Researcher: The target is septation protein SpoVG from a Spirochaetota bacterium, possibly just one domain of it: MHDIITEVRVFPKENLGKTLGFANITILDKFVVKNLRIVQGDKGIFIGMPSNKRKNGDFIDLFFPITQDARDLITNAILEKYKEISNDPSAVSS

The starting binder is an antibody Fv: VH: EVQLVESGGGLVQPGGSLRLSCAASGFTIEFQLMHWVRQAPGKGLEWVASILLYEDKIYYADSVKGRFTISADTSKNTAYLQMNSLRAEDTAVYYCARESYLDSRSGISVILYWGQGTLVTVSS VL: DIQMTQSPSSLSASVGDRVTITCRASQSISNELAWYQQKPGKAPKLLIYSADKLFSGVPSRFSGSRSGTDFTLTISSLQPEDFATYYCQQSYSTPYTFGQGTKVEIK

The predicted pose of the binder on its target:
Amino acid sequence: MHDIITEVRVFPKENLGKTLGFANITILDKFVVKNLRIVQGDKGIFIGMPSNKRKNGDFIDLFFPITQDARDLITNAILEKYKEISNDPSAVSS
Amino acid sequence: EVQLVESGGGLVQPGGSLRLSCAASGFTIEFQLMHWVRQAPGKGLEWVASILLYEDKIYYADSVKGRFTISADTSKNTAYLQMNSLRAEDTAVYYCARESYLDSRSGISVILYWGQGTLVTVSS
Amino acid sequence: DIQMTQSPSSLSASVGDRVTITCRASQSISNELAWYQQKPGKAPKLLIYSADKLFSGVPSRFSGSRSGTDFTLTISSLQPEDFATYYCQQSYSTPYTFGQGTKVEIK
Repeated sequence: MHDIITEVRVFPKENLGKTLGFANITILDKFVVKNLRIVQGDKGIFIGMPSNKRKNGDFIDLFFPITQDARDLITNAILEKYKEISNDPSAVSS
Repeated sequence: EVQLVESGGGLVQPGGSLRLSCAASGFTIEFQLMHWVRQAPGKGLEWVASILLYEDKIYYADSVKGRFTISADTSKNTAYLQMNSLRAEDTAVYYCARESYLDSRSGISVILYWGQGTLVTVSS
Repeated sequence: DIQMTQSPSSLSASVGDRVTITCRASQSISNELAWYQQKPGKAPKLLIYSADKLFSGVPSRFSGSRSGTDFTLTISSLQPEDFATYYCQQSYSTPYTFGQGTKVEIK
């Protein structure tokens, strides 16, 4: 149970380099944020926020946590679901 | 909220053994780089060992290789430090710590979360 | 192994003083350096990460900088609550290494 995050859906992917999959989160049963990335870094897994690519090649996040608590909340919610699906391949994100 | 709680410290004779535990809450330890860092009384910080269970990556300081073993149990969300062949110079407060990525774009990470520490005293 | 040489080992200063603590890496570590504050009986607390980035909630009187392998923590106007020991730490490669620490005392 994660405070404001009321649903998580995870879509594992293979052969995408450092990207392990994608996730959608539902906030307060009212808002959905899509296209969060599950990324394998050298020192653990982190969550990439949905973003647009600018003309100069830089990315700008469209949705992002402004506190560390919020970043941890999103990360933990998604990775708990990712672990659940990885341990039970028959589990399907709806 | 991320929390780390160490336990298992105490008084032990040279040559003895002790197992430290780090109970984690607010995150899944499998996916995050976990560290043990120690501090001898009145001295500085010394990194001891790290584990990233998801990738089977384990690292040790030269001073503890062959004597200490870091491990983790995902079912209990707990990391461990098994300390064997203890010496007087192993006397320290042992901290459990977690490395965290601080943004979603770059690979910038840092040891951010620390437990309260547990004291290990190796004395005759 | 990467050695972190921190100086000074201790200093005394008055409230309001500008304090500078230096850390030198024995080889390039890019920007992978953090500064920690530790008060007696407490775990270290992050101040600066990535050499020059201020961690959320840390007072703006703290700043970090890098010139090659030389790293500096600056306290622009020392406050009574800044009495502590400060450590630099590299995370470029294992083994992670800390500087020896700088004890800051208020006159």

Where do they meet?

Modeller: Every structure and binding outcome here is computed rather than measured. H: and L: mark the antibody's heavy and light chains, each numbered sequentially, and target residues have no prefix. The site centres on the target's K43 loop and the strand through I45 and F46. It extends to D61 and along a helical surface from Q68 to K83. Each mutant is built on and compared with the reference, the best design so far.

Researcher: What does H:F31H+H:E55M+H:S109N do, across the three heavy-chain CDRs?

Modeller: It is predicted to bind far worse. In the reference, H:F31 hydrogen-bonds backbone to backbone with I45 and nestles among I45, L79, Y82 and K83. H:E55 hydrogen-bonds to Q40, and H:S109 grazes K43. The mutant cannot be placed reliably. Histidine may be too polar for that largely hydrophobic patch, but no replacement can be singled out.

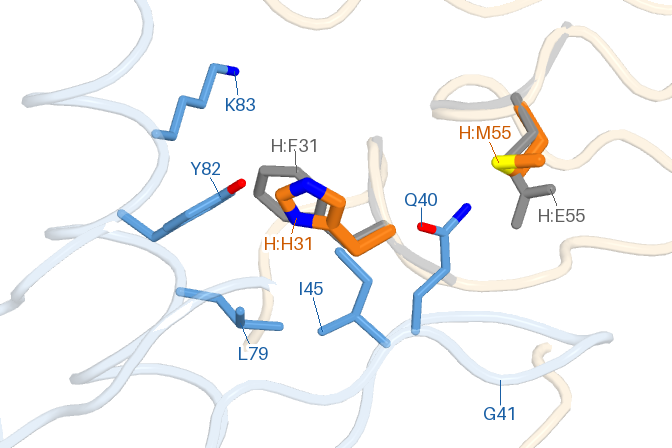
H:F31H+H:E55M laid onto the reference pose near Q40, I45, L79 and Y82, with old side chains gray, new ones orange and target residues blue. Only one of the repeated predictions is pictured each time, with dashes for its possible hydrogen bonds; the text follows the consensus of the predictions, so the two can differ.

Researcher: And L:Y96R, in CDR-L3?

Modeller: That mutant is inferior by the score. Tyrosine hydrogen-bonds to K43, whereas arginine puts a positive charge beside that lysine. The H:E99 salt bridge to K43 also disappears, and repulsion is a likely cause.

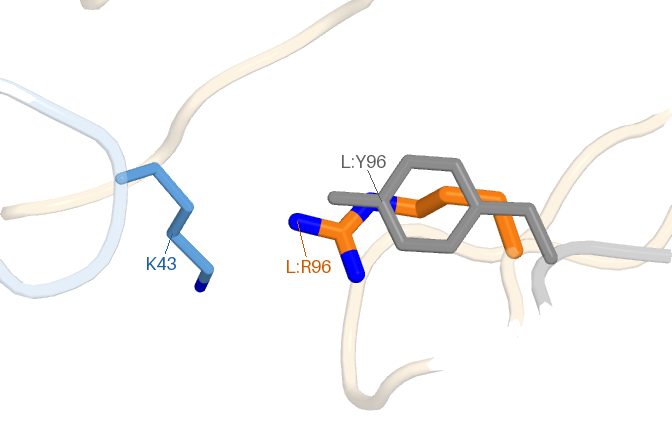
L:Y96R beside target K43.

Researcher: How about H:L52D+H:L102Y+H:Y113M, in CDR-H2 and CDR-H3?

Modeller: Predicted binding is far worse. Originally H:L52 rests against K43 and G44, H:L102 brushes Q68 and R71, and H:Y113 hydrogen-bonds to D72. With no trustworthy pose for the mutant, its contacts cannot explain the drop.

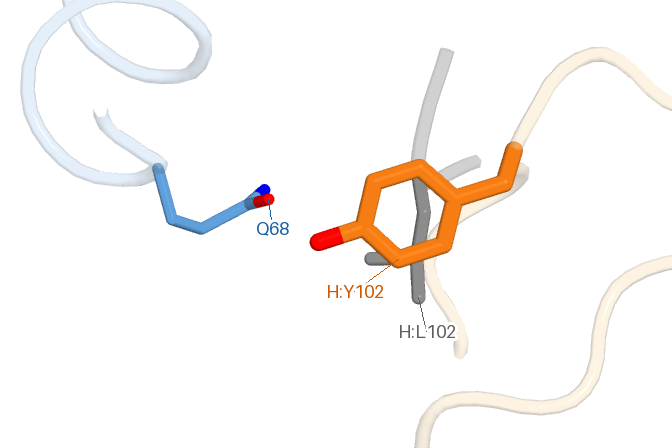
H:L102Y overlaid on the reference pose near target Q68.

Researcher: What about H:Y113Q alone?

Modeller: By the score, it is inferior. Tyrosine lies against D72 and hydrogen-bonds to it, while glutamine only skims Q68 and D72. The rigid ring probably provides both packing and a well-placed hydroxyl.

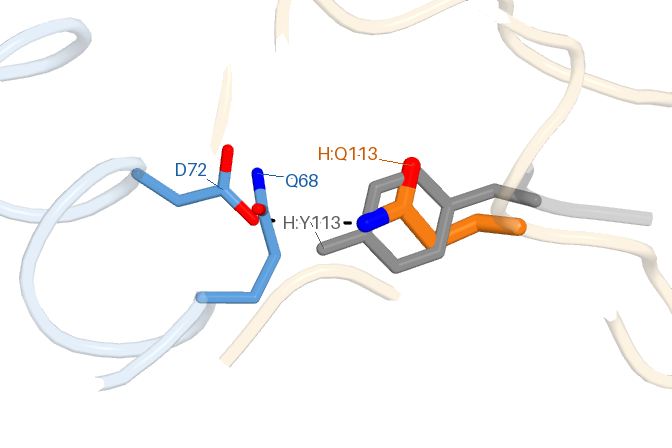
H:Y113Q with target Q68 and D72.

Researcher: What comes of H:R105K+L:S91P, in CDR-H3 and CDR-L3?

Modeller: It scores about the same, so the starting design remains the reference. Arginine forms a salt bridge with D61, hydrogen-bonds to S51 and touches F59, but sits near positively charged R37. Lysine simply leans on D61, so lost bonds may be offset by less repulsion. Proline preserves the backbone hydrogen bond to K43, although the salt bridge from L:E32 to K43 goes.

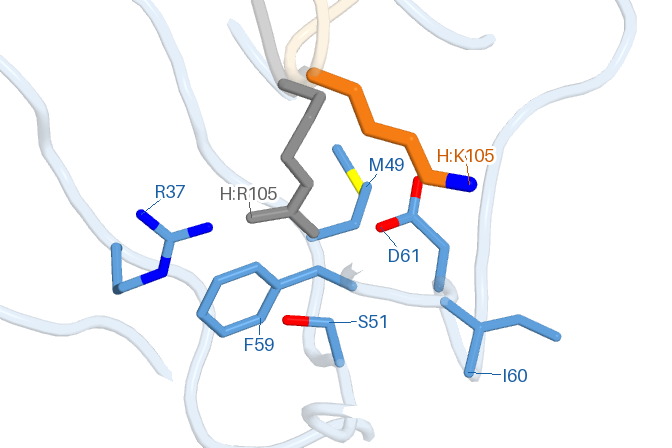
H:R105K among target R37, S51, F59 and D61.

Researcher: And H:T28S+H:Y54F+H:E55F, in CDR-H1 and CDR-H2?

Modeller: Predicted binding is essentially unchanged, and the reference stays. Serine, like threonine, hardly reaches the helix. H:F54 trades a hydrogen bond to Y82 for packing against it, and H:F55 gives up the Q40 hydrogen bond while covering Q40, G44 and I45. Added nonpolar contact may balance the missing polar bonds.

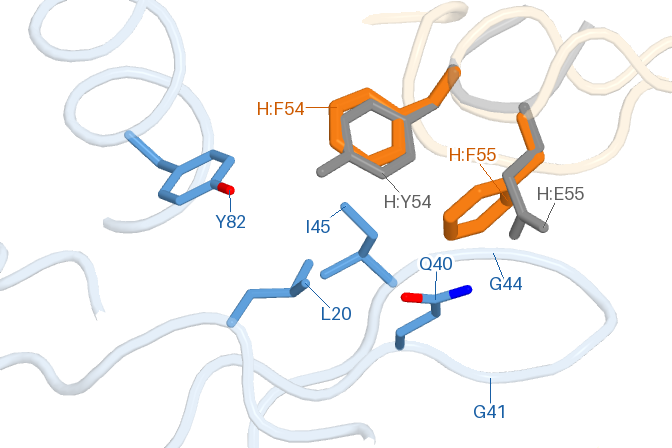
H:Y54F+H:E55F near target Q40, G44, I45 and Y82.

Researcher: How does H:T28V+H:Y54R fare?

Modeller: It is superior by the score and becomes the reference. Valine settles against E80, which threonine only grazed. Arginine leaves L20, keeps the I45 contact and the Y82 hydrogen bond, and takes over hydrogen bonding to Q40 from H:E55. H:L33 also gains a backbone hydrogen bond with K43. Either replacement, or both, could be responsible.

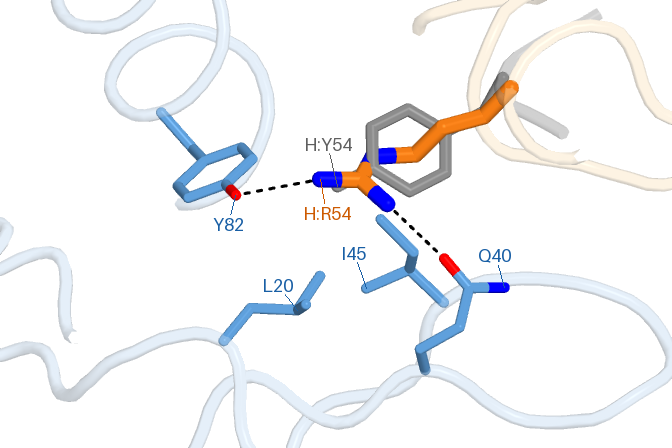
H:Y54R with target L20, Q40, I45 and Y82.

Researcher: What does H:R54N do at that same CDR-H2 position?

Modeller: This mutant is predicted to bind better and is carried forward. Asparagine retains only the Q40 hydrogen bond. Elsewhere, H:V28 reaches L79, and backbone hydrogen bonds link framework H:T74 to K83 and H:L102 to R71. A compact polar side chain may let the antibody sit more closely against the helix.

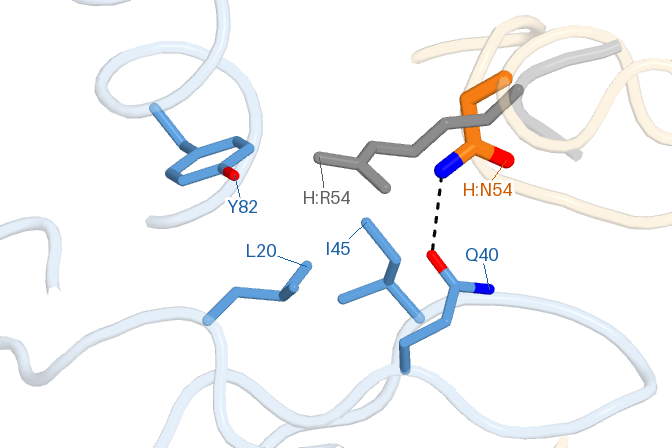
H:R54N near target Q40, I45 and Y82.

Researcher: What about H:V28W+H:R105V+L:S91Q?

Modeller: It is inferior to the reference by the score. Tryptophan keeps valine's contacts with L79 and E80 and adds K83, but the bond from H:T74 to K83 is lost. H:V105 scarcely reaches F59 or D61, and L:Q91 stays as marginal to K43 as serine is in this reference. Losing the D61 salt bridge is a plausible cost, though it is not isolated.

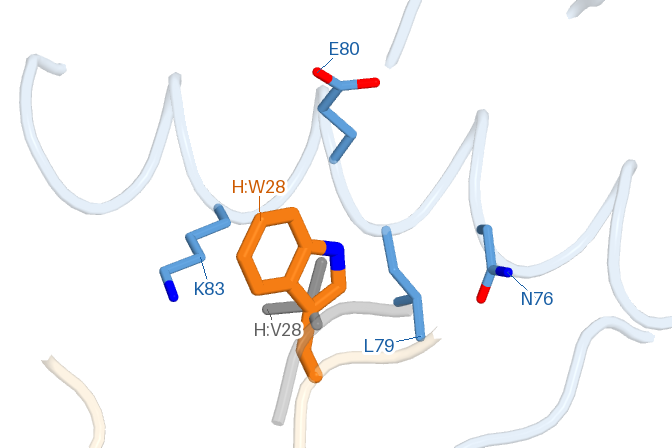
H:V28W beside target N76, L79, E80 and K83.

Researcher: And H:K57H+H:S104T+H:Y113T, in CDR-H2 and CDR-H3?

Modeller: The prediction is worse binding. Histidine drops a faint contact with D42. H:T104 still touches F46 but lacks serine's hydrogen bond to the I47 backbone, and H:T113 leaves D72 altogether. That echoes H:Y113Q, although the other replacements may contribute.

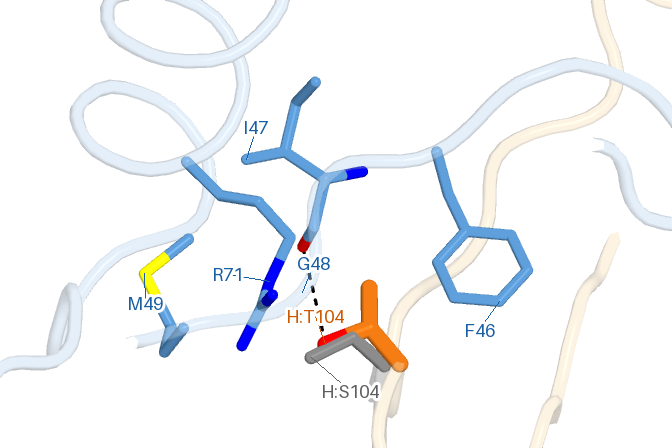
H:S104T with target F46, I47, G48 and M49.

Researcher: How does H:V28S compare, in CDR-H1?

Modeller: It is predicted to bind worse. Valine lies against L79 and E80, while serine merely brushes K83. This part of the helix seems to favor a nonpolar group that can cover the leucine and the glutamate's carbon chain.

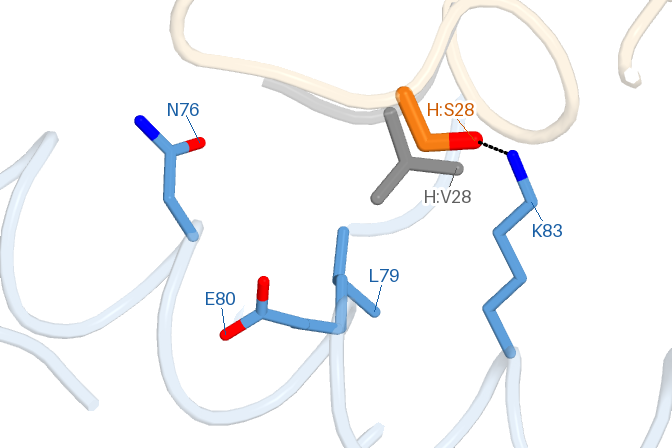
H:V28S near target L79, E80 and K83.

Researcher: What happens with H:N54K+H:E55F+H:Y101F, in CDR-H2 and CDR-H3?

Modeller: The score rates it inferior. Lysine loses asparagine's bond to Q40, while H:F55 keeps touching Q40 and adds I45. H:F101 still lies along the K43 to F46 stretch, but tyrosine's hydrogen bonds to the D42 and K43 backbone are gone. The lost polar bonds probably matter, though their effects cannot be separated.

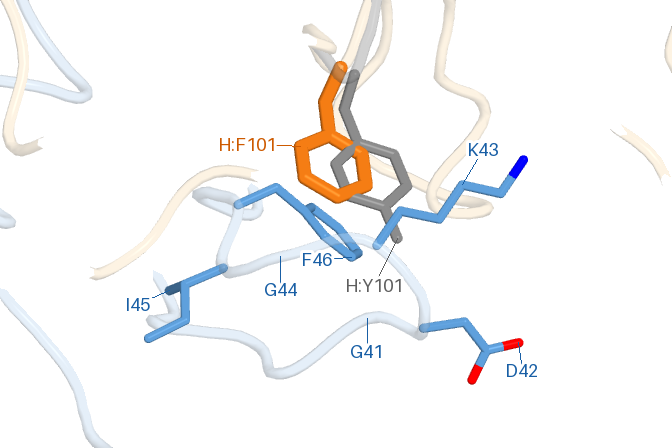
H:Y101F along target G41 to F46.

Researcher: And H:I29L+H:M34I+H:E55K, in CDR-H1 and CDR-H2?

Modeller: Predicted to bind better, it becomes the reference. Neither CDR-H1 position has a stable target contact before or after, and lysine rests on Q40 as glutamate did. The contacts do not explain the gain. Subtle loop reshaping or a more suitable charge near D42 are possibilities only.

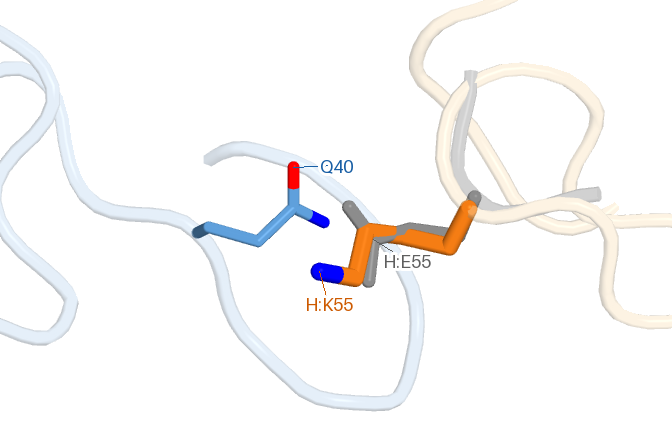
H:E55K beside target Q40.

Researcher: What does H:N54W give?

Modeller: A mutant that is inferior by the score. Tryptophan spreads over L20, Q40 and I45 but forfeits asparagine's hydrogen bond to Q40, although H:K55 now makes one. Together with H:R54N, this suggests that compactness counts for more here than contact area.

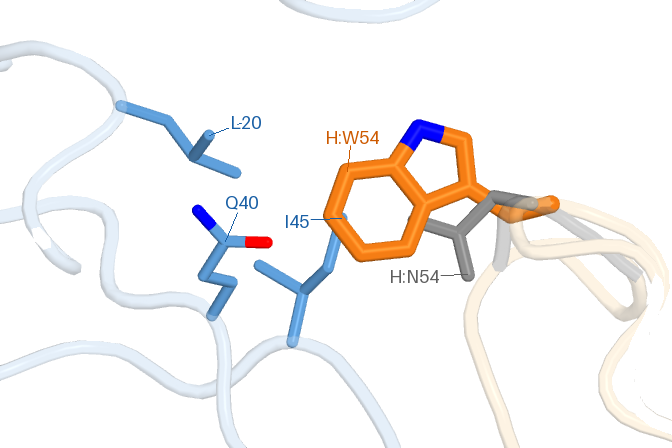
H:N54W with target L20, Q40 and I45.

Researcher: And L:Y96T, in CDR-L3?

Modeller: It comes out about level and is not kept. Threonine loses the hydrogen bond to K43 and makes no lasting target contact. That bond therefore looks dispensable, which suggests that L:Y96R suffers mainly from its charge.

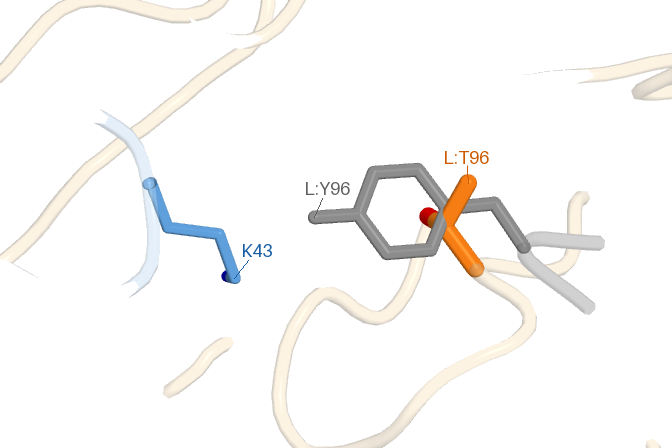
L:Y96T near target K43.

Researcher: Which design is best overall?

Modeller: The one carrying H:T28V+H:I29L+H:M34I+H:Y54N+H:E55K. It is far superior to the start by the score, and its interface is predicted with confidence: VH: EVQLVESGGGLVQPGGSLRLSCAASGFVLEFQLIHWVRQAPGKGLEWVASILLNKDKIYYADSVKGRFTISADTSKNTAYLQMNSLRAEDTAVYYCARESYLDSRSGISVILYWGQGTLVTVSS VL: DIQMTQSPSSLSASVGDRVTITCRASQSISNELAWYQQKPGKAPKLLIYSADKLFSGVPSRFSGSRSGTDFTLTISSLQPEDFATYYCQQSYSTPYTFGQGTKVEIK

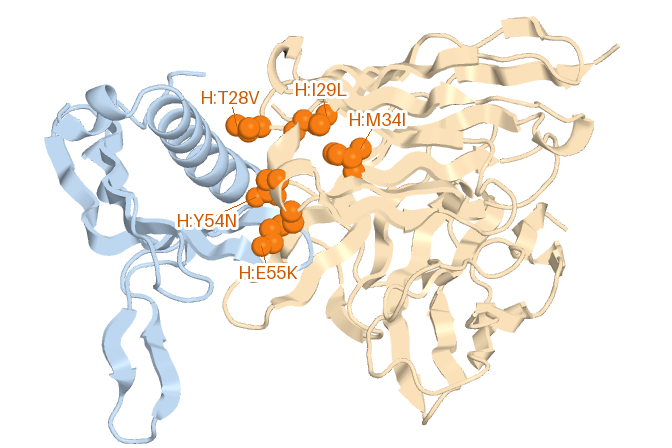
The final complex, with the target pale blue, the binder pale orange and side chains that differ from the start as orange spheres.

Researcher: So what does this target want from a binder?

Modeller: The predictions favor surrounding K43 with an acidic partner, H:E99, and an aromatic hydrogen-bond donor, H:Y101, while H:F31 and H:L33 pair with the target's backbone. These roles rest mainly on modelled contacts, as do the hydrophobic fit of H:F31 and the salt bridges from H:R98 to D72 and H:E30 to K83.

Single replacements give firmer support to nonpolar valine at H:28 against L79 and E80, compact polar asparagine at H:54 for Q40, and tyrosine at H:113 for D72. Arginine or lysine appears acceptable at H:105 near D61, and L:96 tolerates threonine. H:L29, H:I34 and H:K55 are favored only as a group.

The predictions argue against positive charge at L:96 beside K43, bulk at H:54, serine in place of valine at H:28, and removing the tyrosine ring at H:113.